The target was a bacterial ASCH domain-containing protein, with this sequence: MMKFSKEYSKLTKKRFTTIRKNTRRYKPESIYDIITPKQKFRARIISREYITKKDITDFIALYDADCFYKRELIELLEKWYGEHFDDFVLITLERIDE

The starting binder was an antibody Fv, its heavy and light chains each numbered sequentially: VH: QVQLQESGPGLVKPSETLSLTCTVSGFSVSFYPLHWVRQAPGKGLEWLGVISGIGKTDYNTPFTSRLTISVDTSKNQFSLKLSSVTAADTAVYYCARGQEGALDHWGQGTLVTVSS VL: EIVLTQSPDFQSVTPKEKVTITCRASQSVKTYLHWYQQKPDQSPKLLIKHASTLESGIPSRFSGSGSGTDFTLTINSLEAEDAATYYCQQSNSRPWTFGQGTKLEIK

Folding the sequences together gives this model.
């Protein structure tokens, strides 16, 4: 199960991303229930890519988290995981049409 | 080559709406945060607000009730509307592109005068 | 809202001299502080981003330093073309704010 705290604009797309801390949970081809305040649907993990905060661009921040600038997303990640934590994965998901 | 160009009426009557368009070339409005900044004659720079390619906006506090920024990705343009203008809104208006918090490219600016 | 206070407001400077302009923030802006040059009847031009990074195409006589609340723009050997008004701008928190400006003139 993956939860999203708000209706990010990306969640209307067939493929979308999420940045999570690097764990062994998010394996390619795994299927997750996606839970948002207004929706429930299933999605398959297409890819998993190791990233650090330095890999975050303004483009990623906009499309992944609806932020204007990468620093805003970096601050959210630091709030959630601590200022010195820098071990993330960029997960690409594809919505399963049922 | 990155370019931004402001356009719109140079004279607006008090209480009416100031309306400007920024036409962009050399990059897509979808990929960069886009800003409006103004400068009253002989004064400093004042940040008005920002819009993203998905239409998300944020406005400087004094303008939250009067300012609307919009984007038209098909025309590669973004726009400003400022309602209920007074003489205090007389300024040169700039559009600018944001990158990592800096405003790296600016339009030439357009003077808008609010006068009866 | 973060207030940026520049010093001096105005400075008359001899060519070839070193010029220092300061920007003080009312609270920490970390390194999210940028410098602009504005010549008469022109739009602002980005000089320095993120406190100390020189923008592409800007002469190496310009440099920036500082973090937190105290920042400096330095022009190591002033040229006549550097006569302009200089602004700092913070992007640490919205609303974005600018300093009041520092006008440089050539003696």
């Amino acid at each position: 199960m993956m939860k999203f705290s708000k209706e990010y604009s990306k969640l209307t797309k067939k493929r979308f991303t999420t940045i999570r801390k690097n764990t062994r949970r998010y394996k390619p081809e795994s299927i997750y229930d996606i839970i948002t305040p207004k929706q429930k649907f299933r999605a398959r993990i297409i890819s998993r890519e190791y990233i650090t905060k330095k890999d975050i661009t303004d483009f990623i921040a906009l499309y992944d988290a609806d932020c204007f600038y990468k620093r805003e997303l970096i601050e959210l990640l630091e709030k959630w995981y601590g200022e010195h934590f820098d071990d993330f994965v960029l997960i690409t998901l594809e919505r399963i049409d049922e | 080559q990155v370019q931004l160009q402001e356009s719109g009426p140079g004279l607006v009557k008090p209480s009416e709406t100031l309306s400007l368009t920024c036409t962009v070339s050399g990059f897509s409005v979808s990929f960069y945060p886009l800003h409006w900044v103004r400068q009253a004659p002989g004064k400093g720079l004042e940040w008005l607000g920002v819009i993203s390619g998905i239409g998300k906006t944020d406005y400087n506090t004094p303008f939250t009730s009067r300012l609307t920024i919009s984007v038209d990705t098909s025309k590669n343009q973004f726009s400003l509307k400022l309602s209920s203008v007074t003489a205090a809104d007389t300024a040169v208006y700039y559009c600018a592109r944001g990158q990592e918090g800096a405003l790296d490219h600016w339009g030439q600016g357009t003077l808008v005068t609010v006068s009866s | 809202e973060i207030v940026l206070t520049q010093s001096p407001d105005f400075q008359s400077v001899t060519p070839k001299e070193k010029v220092t302009i300061t920007c003080r923030a009312s609270q920490s802006v970390k390194t999210y502080l940028h410098w602009y040059q504005q010549k008469p009847d022109q739009s602002p031009k980005l000089l320095i981003k993120h406190a100390s990074t020189l923008e592409s195409g800007i002469p190496s006589r310009f440099s920036g330093s500082g973090s937190g609340t105290d920042f400096t723009l330095t022009i190591n050997s002033l040229e006549a073309e550097d006569a302009a008004t200089y602004y700092c701008q913070q992007s640490n928190s919205r609303p974005w704010t600018f300093g009041q400006g520092t006008k440089l003139e050539i003696k």

Every structure here was modelled, and every verdict on binding is a prediction from the modelled interface, not a measurement.

The first variant made two heavy-chain swaps, S to V at position 30 and I to Y at position 51. Heavy S30 had formed a backbone hydrogen bond to target Y63, while heavy I51 had only grazed target F68. Predicted binding was reduced, and the start remained the best design so far. No reliable binding pose emerged, so we could neither inspect the contacts nor blame one swap.

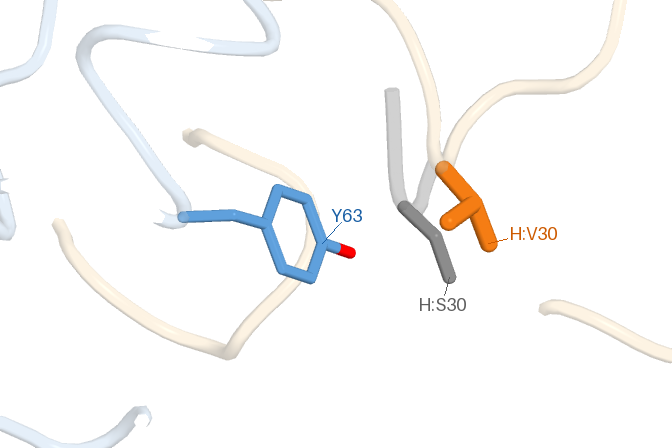
Heavy S to V at position 30 beside target Y63, with the old side chain gray, the new one orange and the target blue. In every panel, a dashed line is a polar contact in that particular model; only those that persist from model to model count as bonds in the text.

Next came L to I at heavy position 103, with W to F at light position 96. The leucine had made no lasting contact with the target, and the tryptophan had rested against target Y69. The pair was predicted to be neutral and was not kept. Light F96 still met target Y69, suggesting that a smaller ring could serve, although heavy P33 lost its packing with target F68, and heavy H35 its packing with target Y69.

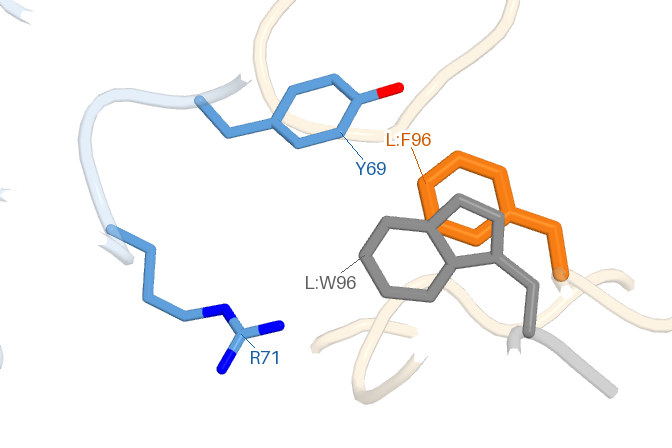
Light W to F at position 96, with target Y69 and R71.

The third variant swapped S to L at heavy position 52, where the serine had lain against target F68. Predicted binding was unchanged, so the serine stayed. The leucine reached target L62 as well as F68, but the added hydrophobic contact brought no evident advantage.

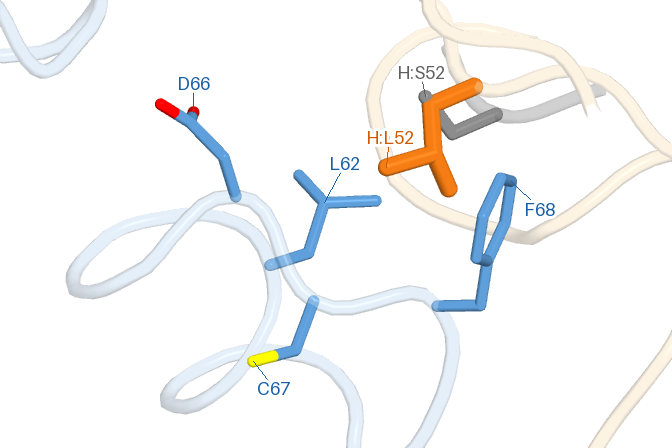
Heavy S to L at position 52, with target L62, D66, C67 and F68.

Back in CDR-H1, we had S to N at heavy position 30, the site of the backbone hydrogen bond to target Y63. This was predicted to be neutral, and the start stood. Asparagine kept the bond, as one might expect when the main chain does the work.

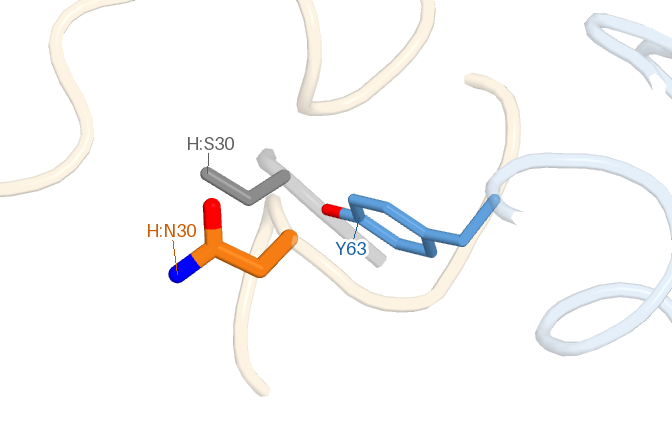
Heavy S to N at position 30, with target Y63.

The fifth variant combined G to Y at heavy position 53 with N to K at light position 92. The glycine had just brushed target L62, and the asparagine had made a backbone hydrogen bond to target R71. Predicted binding was greatly improved, and both swaps entered the best design so far. Heavy Y53 now packed against target L62, while light K92 preserved the backbone bond. The ring plausibly covered hydrophobic surface that glycine had left bare, and the lysine may have suited the acidic residues near target R71. Neither swap was made alone, so the credit belonged to the pair.

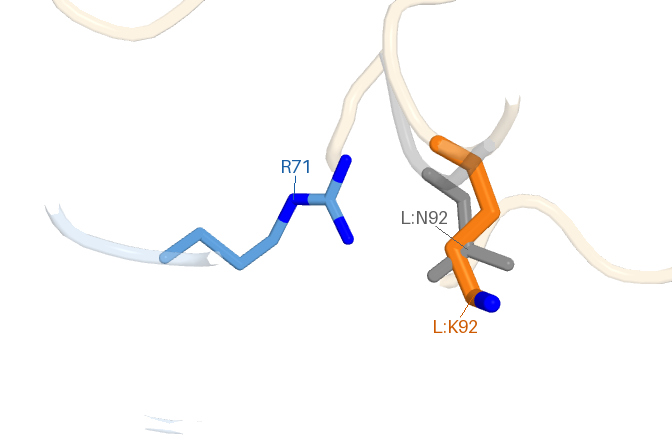
Light N to K at position 92, with target R71.

On that background came E to Y at heavy position 100, in CDR-H3. The glutamate had lain along target K70, formed a salt bridge with it, and made a backbone hydrogen bond to target D58. The swap was predicted to be strongly deleterious and was dropped. Tyrosine held the backbone bond and packed against target T57, D58 and K70, but the salt bridge was gone. Broader packing apparently could not replace the charge pair.

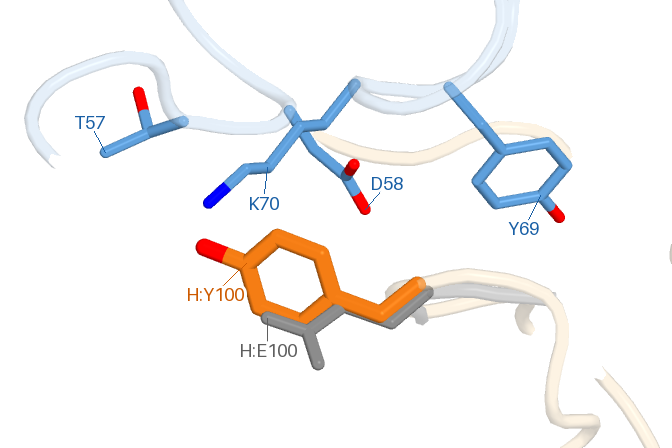
Heavy E to Y at position 100, with target T57, D58, Y69 and K70.

The seventh variant paired T to Y at heavy position 57 with W to L at light position 96. The threonine had scarcely reached target F68, whereas the tryptophan had pressed on target Y69. Predicted binding was sharply reduced, and neither swap was kept. There was no trustworthy pose to examine. Since phenylalanine had been tolerated at light position 96, losing the ring may have mattered, but the bulky heavy Y57 could equally have been responsible.

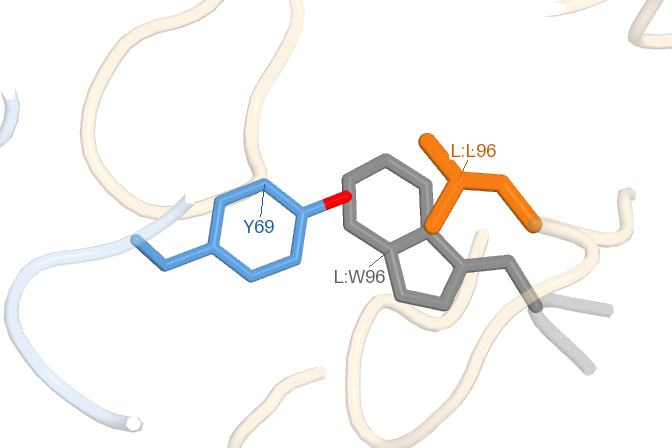
Light W to L at position 96, with target Y69.

Then we had Q to Y at heavy position 99, where the glutamine had made only glancing contact with target D58 and Y69. This was predicted to be beneficial, and it joined the best design so far. The tyrosine touched those residues just as lightly, so its own contacts did not explain the gain. Elsewhere, heavy F31 began packing against target Y63, which hinted at an indirect effect on how the loops sat.

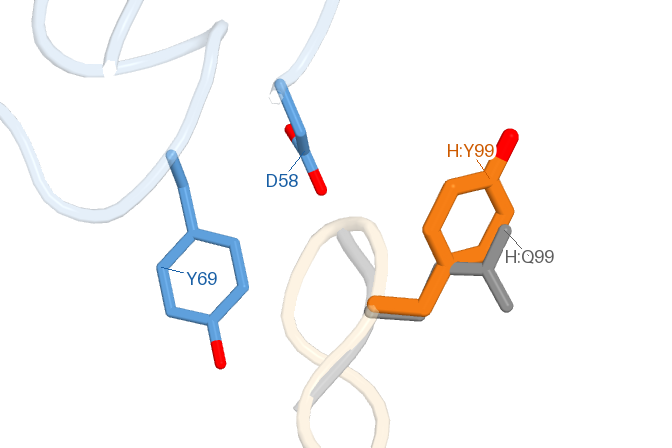
Heavy Q to Y at position 99, with target D58 and Y69.

The ninth variant made two charge-preserving swaps, E to D at heavy position 100 and R to K at light position 94. The glutamate had engaged target K70 and D58, and the arginine had leaned on target F68 while forming a salt bridge with target E72. Together they were predicted to be strongly deleterious, and both were discarded. The salt bridges survived, but heavy D100 no longer packed against target K70, nor light K94 against target F68. The aspartate also sat close to the like charge of target D58, as did heavy D58 to target E72. Lost packing and repulsion were plausible causes, though the pair did not separate the two swaps.

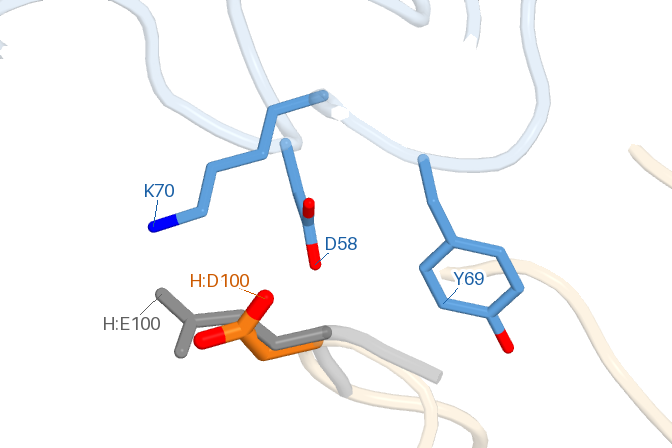
Heavy E to D at position 100, with target D58, Y69 and K70.

What about E to M at heavy position 100? This put a flexible, uncharged chain where glutamate had paired with target K70. Predicted binding was greatly reduced, so the glutamate remained. Methionine kept only the backbone bond to target D58, and heavy S30 and F31 both lost their contacts with target Y63. As with tyrosine, the missing negative charge seemed the likely cause.

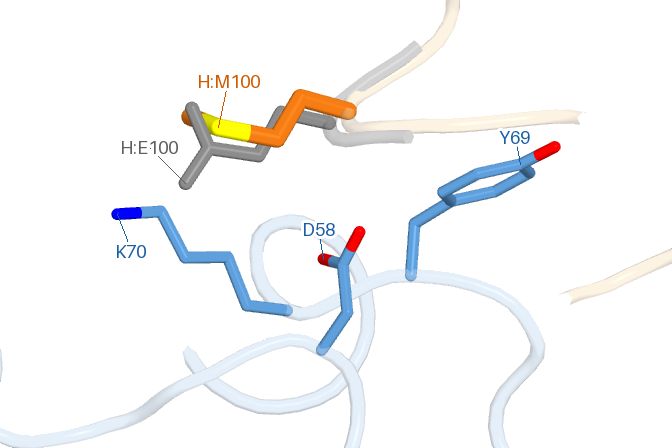
Heavy E to M at position 100, with target D58, Y69 and K70.

The eleventh variant swapped Y to F at heavy position 53, whose ring by then lay against target L62 and Y63. Removing that hydroxyl was predicted to be strongly deleterious, and the tyrosine was retained. Phenylalanine packed against the same residues, so the contacts offered no explanation. The hydroxyl seemed to matter, although no hydrogen-bond partner was evident.

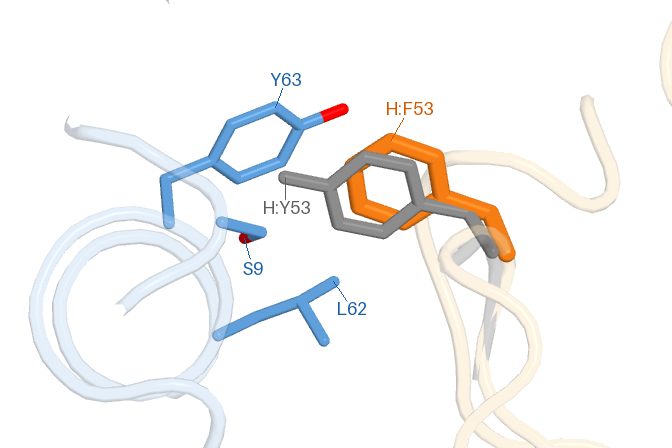
Heavy Y to F at position 53, with target S9, L62 and Y63.

Over in CDR-L3, the next swap was S to N at light position 91, where the serine had made a backbone hydrogen bond to target R71. Predicted binding was reduced, and the variant was set aside. The bond persisted, and heavy D58 picked up packing with target F68, so the cause was unclear. Perhaps the larger side chain fitted the loop less comfortably.

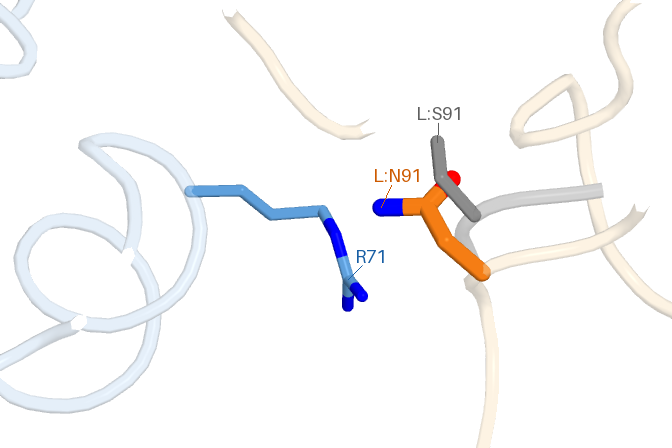
Light S to N at position 91, with target R71.

The thirteenth variant carried two heavy-chain swaps, K to F at position 56 and G to M at position 101. The lysine had hydrogen-bonded to the backbone of target D66 and rested on target F68, and the glycine had skimmed target Y69. The combination was predicted to be deleterious and went no further. Heavy F56 packed against target L62 and D66, and heavy M101 against target Y69, R71 and E72. But the antibody shifted, with heavy S30 and F31 letting go of target Y63, and heavy F31 of target F59 too. The added bulk may have gained its contacts at the expense of CDR-H1 and the lysine's hydrogen bond.

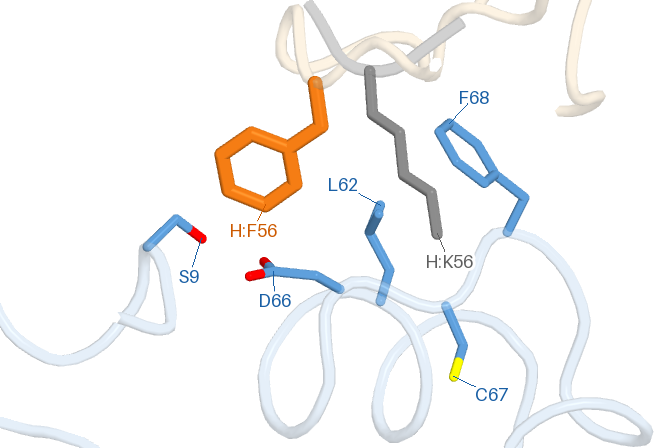
Heavy K to F at position 56, with target S9, L62, D66, C67 and F68.

Then came S to G at light position 91, removing the side chain from a residue whose backbone had bonded to target R71. This reduced predicted binding, and the serine stayed. Glycine made no stable contact with the target, possibly because it loosened the loop. With both a larger and a smaller residue faring worse, serine's size appeared to suit the site.

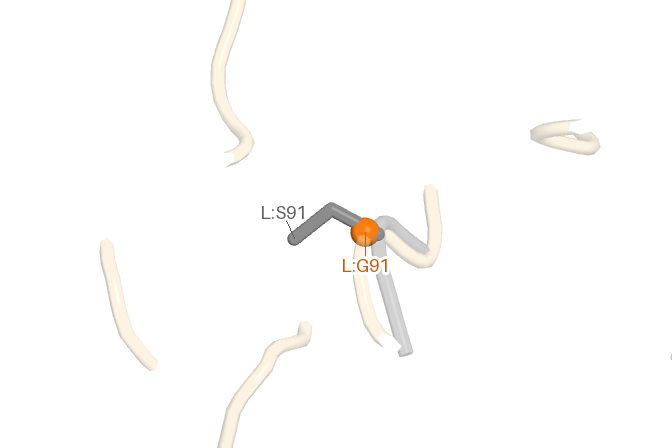
Light S to G at position 91, with no target residue near enough to be drawn.

The fifteenth variant made the E to D swap at heavy position 100 by itself. Recall that the glutamate had both packed and paired with target K70. Predicted binding was greatly reduced, leaving the best design so far as it was. Aspartate kept the backbone bond to target D58 but again sat near that residue's negative charge, and this time formed no salt bridge. The position seemed to need glutamate's reach as well as its charge.

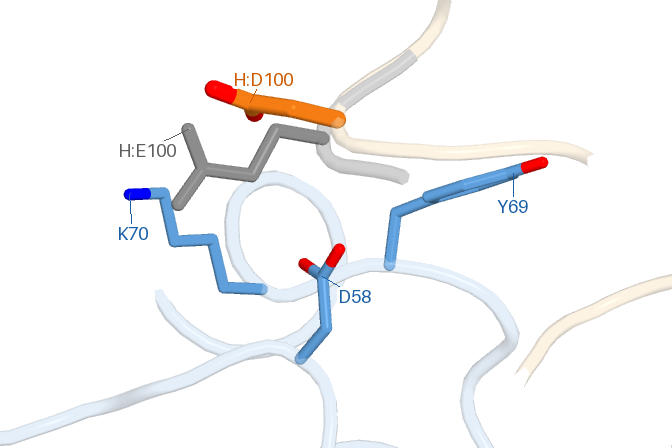
Heavy E to D at position 100, beside target D58, Y69 and K70.

The next variant swapped R to Y at light position 94, where the arginine had lain against target F68 and formed a salt bridge with target E72. The swap was predicted to be beneficial and was carried forward. Tyrosine packed against both residues and hydrogen-bonded to target E72. Meanwhile, light K92 gained a salt bridge to target E75, and heavy D58 packed against target F68. Packing combined with a polar bond probably mattered more here than positive charge, which also fitted the earlier lysine variant.

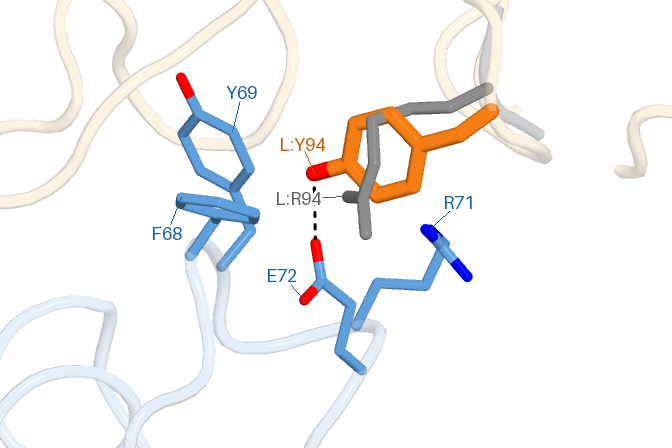
Light R to Y at position 94, with target F68, Y69, R71 and E72.

That gave us the best design overall, with a confidently modelled interface and predicted binding greatly improved over the start. It carried G to Y at heavy position 53, Q to Y at heavy position 99, N to K at light position 92 and R to Y at light position 94.

Its sequence was: VH: QVQLQESGPGLVKPSETLSLTCTVSGFSVSFYPLHWVRQAPGKGLEWLGVISYIGKTDYNTPFTSRLTISVDTSKNQFSLKLSSVTAADTAVYYCARGYEGALDHWGQGTLVTVSS VL: EIVLTQSPDFQSVTPKEKVTITCRASQSVKTYLHWYQQKPDQSPKLLIKHASTLESGIPSRFSGSGSGTDFTLTINSLEAEDAATYYCQQSKSYPWTFGQGTKLEIK

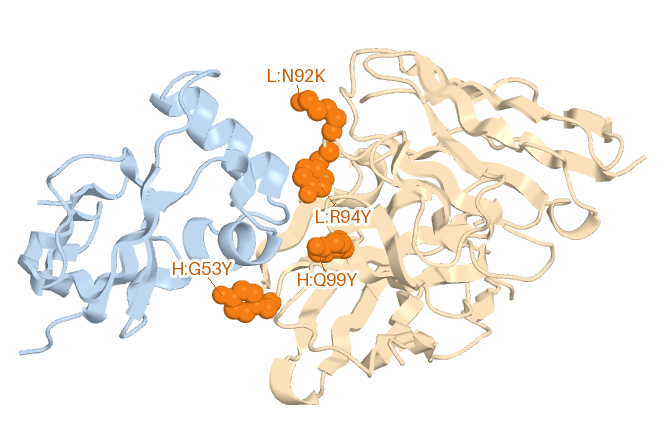
The whole final complex, with the target pale blue, the binder pale orange and the side chains that differ from the start as orange spheres.

So what did this target want from a binder? The predictions favored surrounding its two aromatic loop residues. Target F68 was met by heavy P33, V50, S52, K56 and D58 and by light Y94, while target Y69 was held by heavy P33 and H35 and an aromatic ring at light position 96. Along the helices, they favored tyrosine specifically at heavy position 53, against target L62 and Y63, and glutamate at heavy position 100, reaching target K70. Tyrosine was also preferred at heavy position 99, despite little direct contact. On the light chain, they favored serine at 91 and, as part of a pair of swaps, lysine at 92, both backbones bonding to target R71, with tyrosine at 94 engaging target E72.

The changes to avoid, according to the predictions, were shortening or neutralizing heavy E100, removing the hydroxyl of heavy Y53, and replacing light S91 with asparagine or glycine. Less certainly, because those swaps came in pairs, they argued against added bulk at heavy positions 51, 56, 57 and 101, valine at heavy position 30, and losing the ring at light position 96.